Edits to a nanobody against inorganic diphosphatase

The target is an inorganic diphosphatase from the Bacteroidota/Chlorobiota group: MPERGTRPLPLDLRALRPLVQDHLRWGAWARCIRQNGITVERPRTTAHPDYPSVIYPLDYGFVPGTLVTDGDPLDVFVGSGTTGLVGAILTTDHRQRDREVKLLYDCTPADVYTAHGFINYDRSLLEGVLVLRRPMARLWDAVEGSQAAR

The starting nanobody, numbered sequentially along its chain: QVQLVESGGGPVEAGGSLRLSCAASGRSLDGYALAWFRQAPGKEREFLSVLKWLVAITSIADSVKGRFTMSRDPAKITVYLQMNGLKPEDTAVYYCAAVEVANLLNPSDPSIYADWGQGTQVTVSS

Predicted complex (target, then binder):
Amino acid sequence: MPERGTRPLPLDLRALRPLVQDHLRWGAWARCIRQNGITVERPRTTAHPDYPSVIYPLDYGFVPGTLVTDGDPLDVFVGSGTTGLVGAILTTDHRQRDREVKLLYDCTPADVYTAHGFINYDRSLLEGVLVLRRPMARLWDAVEGSQAAR
Amino acid sequence: QVQLVESGGGPVEAGGSLRLSCAASGRSLDGYALAWFRQAPGKEREFLSVLKWLVAITSIADSVKGRFTMSRDPAKITVYLQMNGLKPEDTAVYYCAAVEVANLLNPSDPSIYADWGQGTQVTVSS
């Protein structure tokens, strides 16, 4: 698309609304994860079933017993840390014309960048907006100090 | 060190079910993952499943997906392997193992696991 490089991508407030309004639901999603766990369906280094050249850089799965849009369970990337629920990526799939929420659980800052980059590798297919539960600086503090302040 | 004690093995007929238990002690499991492996006579240890303890984040090997499930009971500090549709090929010693999550790079590699139980025998008759 020749216009992409010369204009800012619009911020889609309607796509962001559920996450902003769901700020109070971060606690509810974290509780749901604690209660139901996460089932890893795509371990890191495995190929996407429909796009074999797409290799998952993080464990990817879902929260059992949840239903979101279209009856699918809530999706989650699982990182390499112990940071809990730290954010989400709101994805837009340009081929299927749908939007989904992918949670970021136990992600270090590197894992967050990895998941976001992975989602946005080819924006003609899939785009993702990163929404953090807390500022990135707080995530670094939790990893570095083993809760140095707490 | 995490101390691990497996139980629940024994003889079972083909098509039957067993639930294995692995009781853990010695330290907090908050930063740990627990795994099930098995070893048939003359074979290498085979990865079956792994569970990160703090939240039950599980992954199951393709070879047993649909038949085996892994779970935990936080109150008993115990993980389980539920085995359904057992076949004679499932005959093996089943081991529980522990690794710090920071070291959990390839869960199927037995060499990453620092702590192992003594194992429990499962024998599936035809």

All structures and outcomes here are computed predictions rather than laboratory measurements.

1. The first edit is V55L, with the starting design as the baseline. Val55, in the binder's CDR2, rests against the target's helical residues Ile33 and Arg34. The V55L mutant is thought to be far less able to bind the target, and the edit is dropped. No reliable placement emerges for the mutant, so its contacts cannot be read. Leucine is still hydrophobic but is longer and branches farther from the backbone, which suggests that shape matters at this spot.

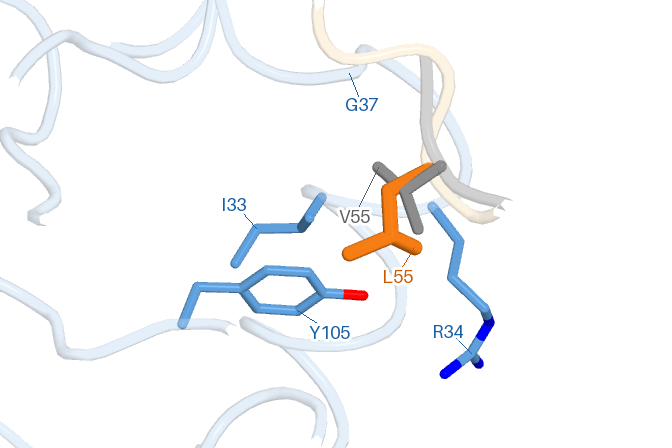
V55L is overlaid on the baseline pose near target Ile33, Arg34 and Tyr105, with the old side chain gray, the new one orange and target residues blue. Dashes in these pictures mark polar contacts in a single prediction; a bond that most other predictions lack is treated as absent in the text.

2. This mutant combines V55Q, A56H and I57W in CDR2. Besides the helix contact of Val55, these positions supply a main-chain hydrogen bond from Ala56 to target Ile38, and the packing of Ile57 against the target's strand residues Ile38, Val78 and Tyr105. Together the edits tend to worsen predicted binding, and none is kept. The mutant's position on the target is uncertain. A polar amide and two bulky rings may fit poorly where compact aliphatic groups sat, but their effects cannot be separated.

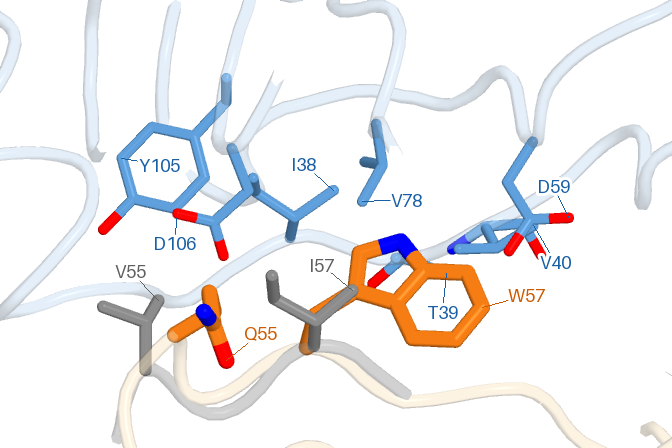
I57W and V55Q are overlaid on the baseline pose, with target residues including Ile38, Val40, Val78 and Tyr105.

3. The A56H mutant is built from the baseline, changing only the alanine whose backbone pairs with target Ile38. It is predicted to be much the weaker binder and is set aside. Its binding geometry is unresolved. Histidine can make the same backbone bond in principle, so the ring may instead disturb how this stretch of CDR2 lies against the target.

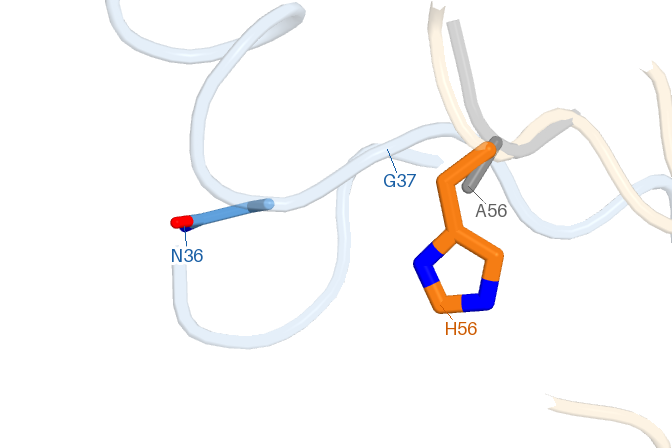
A56H is shown with target Asn36 and Gly37.

4. The edit V101M alters a CDR3 valine that has no lasting contact with the target. This mutant is thought to be about as able to bind as the baseline, and valine stays. Met101 finds no regular partner either. A longer hydrophobic side chain seems to offer little when it has no surface to settle on.

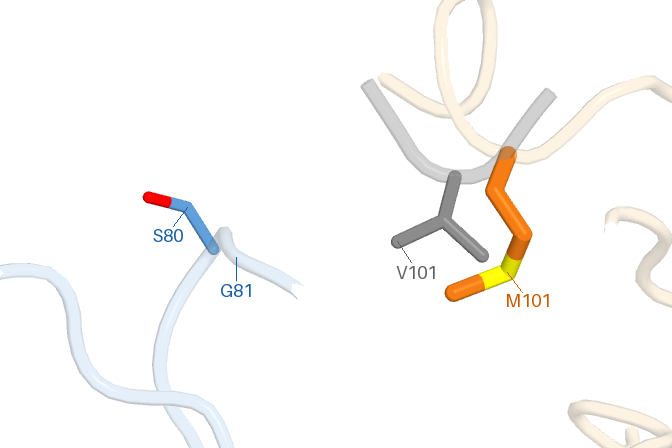
V101M is shown with target Ser80 and Gly81.

5. The edits A56L, I57M and S59I come together in CDR2. Ala56 bonds to the backbone of target Ile38, Ile57 meets the hydrophobic patch around that residue, and the binder's Ser59 grazes target Val40 and Pro43. The combination tends to worsen predicted binding sharply and is discarded. The model cannot place this mutant with confidence. All three new residues are hydrophobic, so oily character alone apparently does not satisfy this surface, though no single edit can be blamed.

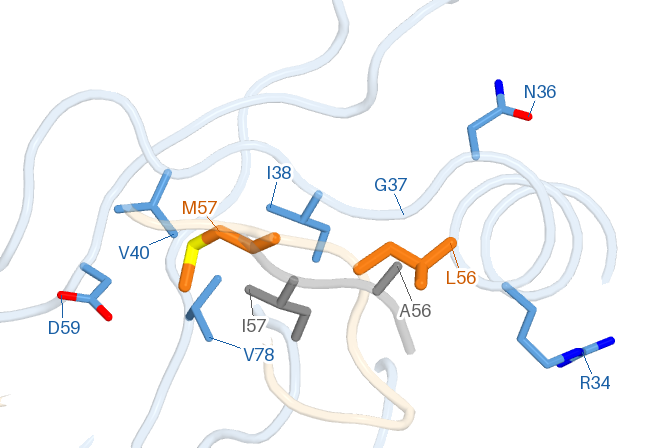
I57M and A56L are overlaid on the baseline pose, with target residues including Arg34, Ile38, Val40 and Val78.

6. A mutant with I57L, T58N and S59N is built from the baseline. It replaces the packing residue Ile57, the lightly touching Ser59 and, between them, Thr58, whose backbone hydrogen-bonds to target Ile38 and Val40. It is expected to be a far weaker binder, and the baseline stands. No dependable pose is found. Isoleucine and threonine both branch at the beta carbon, which favors an extended backbone, so losing both may undermine pairing with the target's strand. These edits are not tested singly.

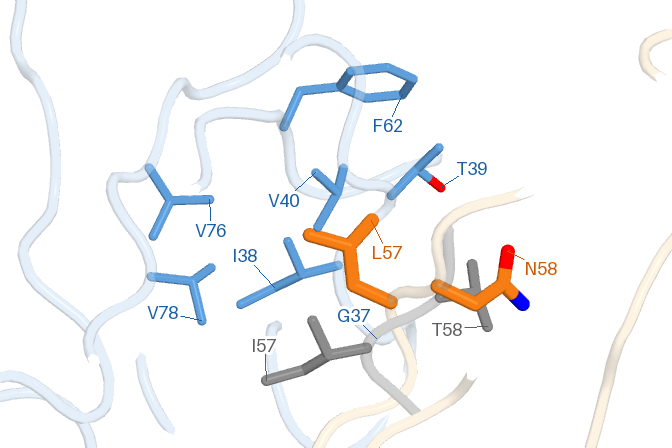
I57L and T58N are overlaid on the baseline pose, with target residues including Ile38, Thr39, Val40 and Val78.

7. The edit P107R replaces a CDR3 proline that makes no persistent contact with the target. The mutant is thought to be better able to bind, and it becomes the baseline. Arg107 now lies against Pro43 in a target loop. Its long side chain probably reaches surface that proline cannot, and removing the proline ring may also free the CDR3 backbone to adjust.

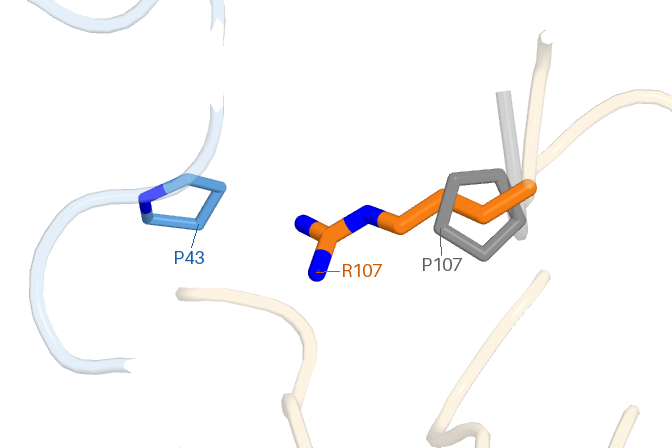
P107R is shown with target Pro43.

8. Consider I57D, at the binder residue that nestles against target Ile38, Val78 and Tyr105. This edit tends to worsen predicted binding greatly, and isoleucine is retained. The mutant has no well-defined pose. The likely cause is that a short, charged carboxylate gives up hydrophobic contact and is costly to strip of water against a largely nonpolar patch.

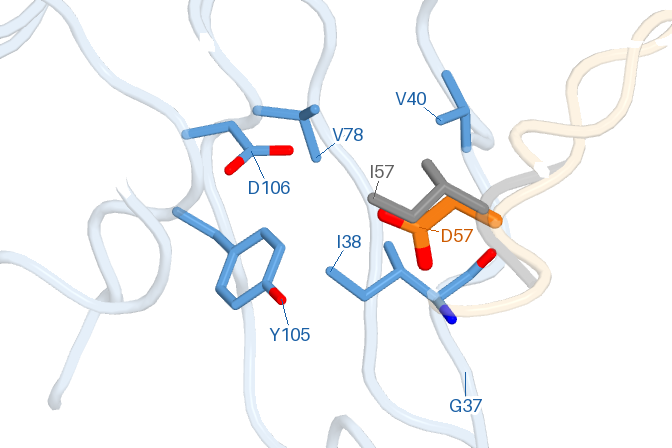
I57D is overlaid on the baseline pose, with target residues including Ile38, Val78, Tyr105 and Asp106.

9. A mutant with A56V, V101I and R107H is built from the baseline, where Ala56 pairs with target Ile38, Val101 has no regular partner and Arg107 touches target Pro43. It is predicted to be the weaker binder and is not carried forward. Val56 keeps the backbone bond and Ile101 gains contact with target Thr82, but the shorter His107 no longer holds a contact. That loss is a plausible cause, although the other two edits may contribute.

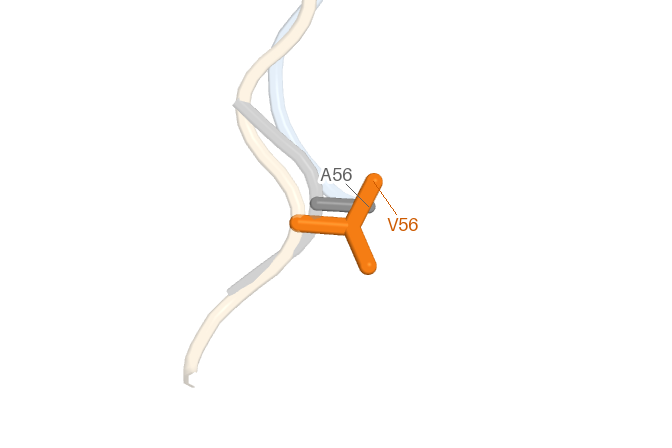
A56V is shown, with no target residue close enough to be drawn.

10. The edit L54G removes the side chain of a CDR2 leucine that does not consistently touch the target. The mutant is thought to be roughly as able to bind as before, so the baseline is unchanged. Gly54 makes no lasting contact either. Although it adjoins the closely engaged Val55, this position appears to contribute little through its side chain.

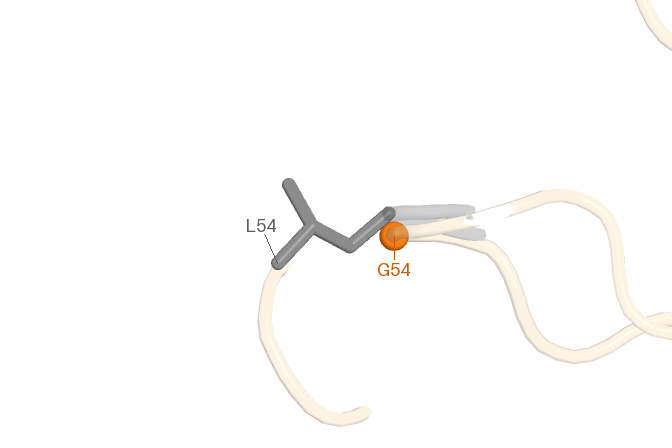
L54G is shown, with no target residue near enough to appear.

11. Consider A56E, which puts an acidic side chain on the binder residue that bonds to the backbone of target Ile38. It tends to worsen predicted binding and is dropped. The backbone bond survives, and the binder's Lys52 even gains a hydrogen bond to the main chain of target Gly79, so the contacts do not explain the decline. Every mutant with a larger residue at position 56 has fared worse, which hints at a preference for a small one, though only histidine and glutamate are tested alone.

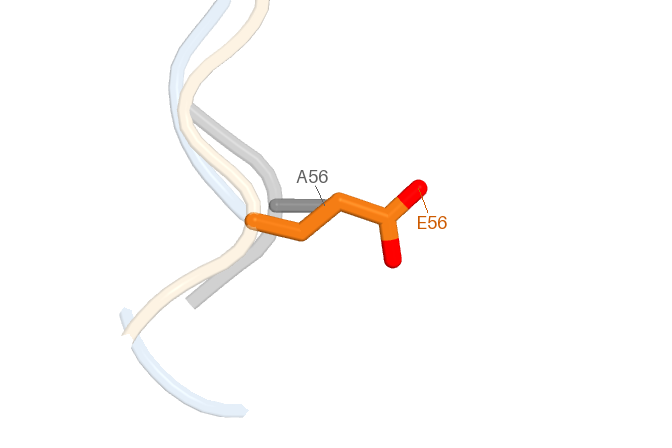
A56E is shown, with no target residue within drawing distance.

12. A mutant with G31N in CDR1, L54G in CDR2 and A102R in CDR3 is built from the baseline. None of the three original residues has a stable contact with the target. The mutant is predicted to be the stronger binder, and all three edits enter the baseline. Asn31 only brushes target Thr82, while Gly54 and Arg102 have no steady partners. The main changes lie elsewhere in the binder: Lys52 forms a salt bridge with target Asp106, Val55 adds contact with target Tyr105, and Arg107 trades target Pro43 for a salt bridge with target Asp59. The edits may act indirectly, shifting the loops so that existing positive charges meet acidic partners. L54G alone is neutral, but the credit cannot be assigned further.

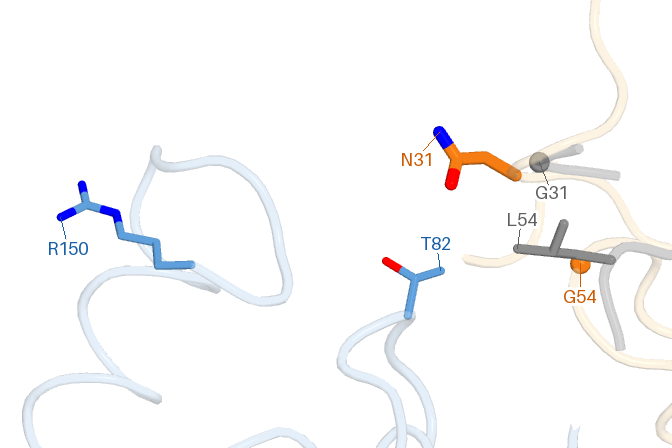
G31N and L54G are shown with target Thr82 and Arg150.

13. The edit I57Y sets an aromatic ring in place of the isoleucine that contacts target Ile38, Val78 and Tyr105. The mutant is thought to be far less able to bind, and the edit is rejected. The model gives it no trustworthy placement. A broad, rigid ring with a hydroxyl probably fits this patch poorly. Taken with I57D, the result suggests that the site needs both nonpolar character and a compact shape.

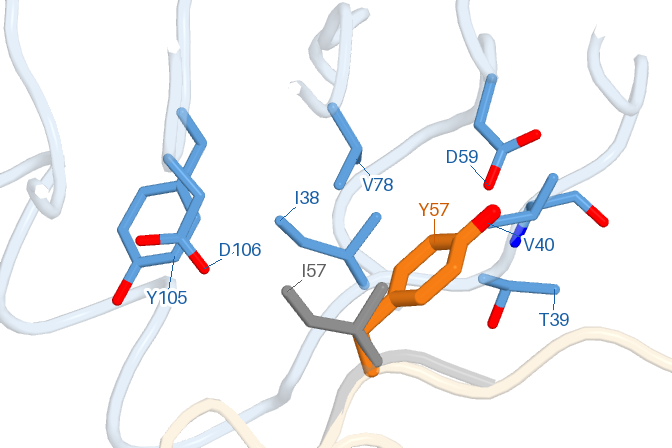
I57Y is overlaid on the baseline pose, with target residues including Ile38, Val40, Val78 and Tyr105.

14. Consider K52R, at the CDR2 lysine that forms a salt bridge with target Asp106. This edit tends to improve predicted binding and joins the baseline. Arg52 keeps the salt bridge and adds hydrogen bonds to the backbone of Gly79 and Gly81 in a target loop. The guanidinium group spreads its hydrogen-bond donors over three nitrogens, which probably lets it engage the acid and the loop at once.

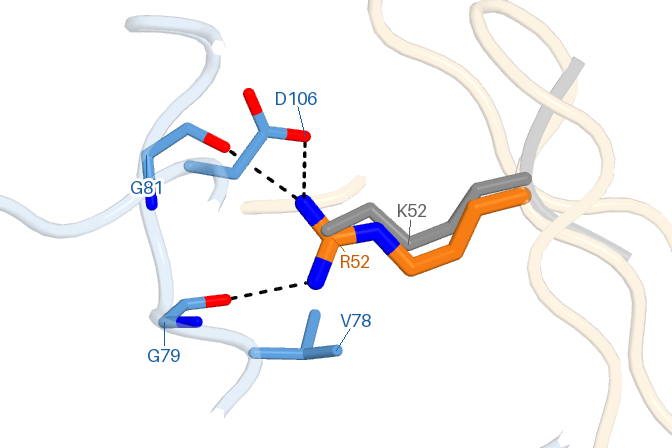
K52R is shown with target Val78, Gly79, Gly81 and Asp106.

15. A mutant with T58S, S59A and V101I is built from the baseline. There, Thr58 bonds to the backbone of target Ile38 and Val40, Ser59 rests on Val40, and Val101 skims target Ser80 and Gly81. The mutant is expected to be the weaker binder and is not adopted. Ser58 and Ala59 preserve their predecessors' contacts, Ile101 loses the faint ones, and the binder's Leu105 gains a backbone hydrogen bond with target Arg44. These changes give no clear explanation. Losing the beta branch at position 58 may loosen the strand pairing, but that edit is not isolated.

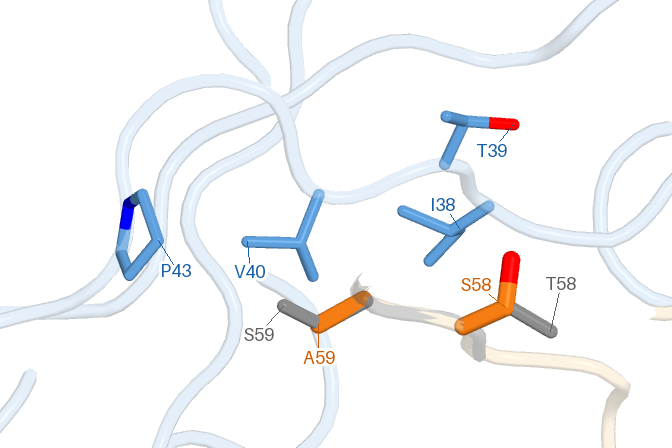
T58S and S59A are shown with target Ile38, Thr39, Val40 and Pro43.

The best design overall is mutant 14, which carries G31N, K52R, L54G, A102R and P107R. It is predicted to bind far better than the starting nanobody, and its interface is modelled with confidence.

Its sequence is: QVQLVESGGGPVEAGGSLRLSCAASGRSLDNYALAWFRQAPGKEREFLSVLRWGVAITSIADSVKGRFTMSRDPAKITVYLQMNGLKPEDTAVYYCAAVEVRNLLNRSDPSIYADWGQGTQVTVSS

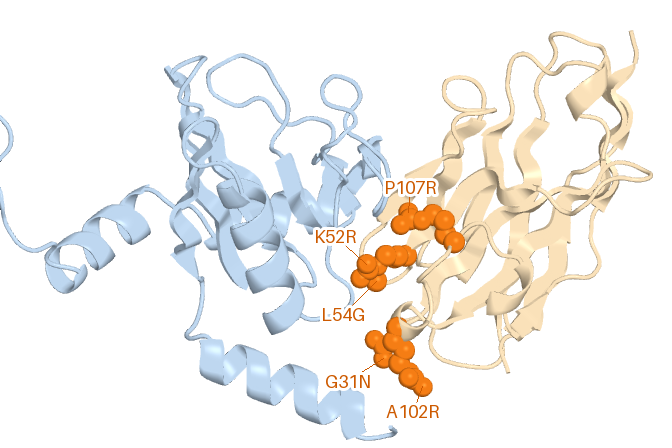
The whole final complex is shown with the target pale blue, the binder pale orange and the side chains that differ from the start as orange spheres.

For this target, the predictions favor an interface centered on the binder's CDR2 residues 55 to 59, left as they began. Val55 covers target Ile33, Arg34 and Tyr105, and Ile57 fits against target Ile38, Val78 and Tyr105. Both positions appear to need compact, beta-branched hydrophobic side chains. A small Ala56 and Thr58 pair through their backbones with the target strand bearing Ile38 and Val40, and Ser59 rests on Val40.

Around this core, the predictions favor arginine at binder position 52, to engage target Asp106 and the backbone of Gly79 and Gly81, and at position 107, to reach target Asp59. Asn31, Gly54 and Arg102 are supported only as a group, and Arg102 ends up near the like-charged target Arg150, so it is not a demonstrated asset. Positions 54 and 101 tolerate the single edits tried. The changes to avoid, as modelled, are a longer side chain at 55, a bulky or acidic one at 56, an acidic or aromatic one at 57, and several simultaneous edits within the strand-pairing segment.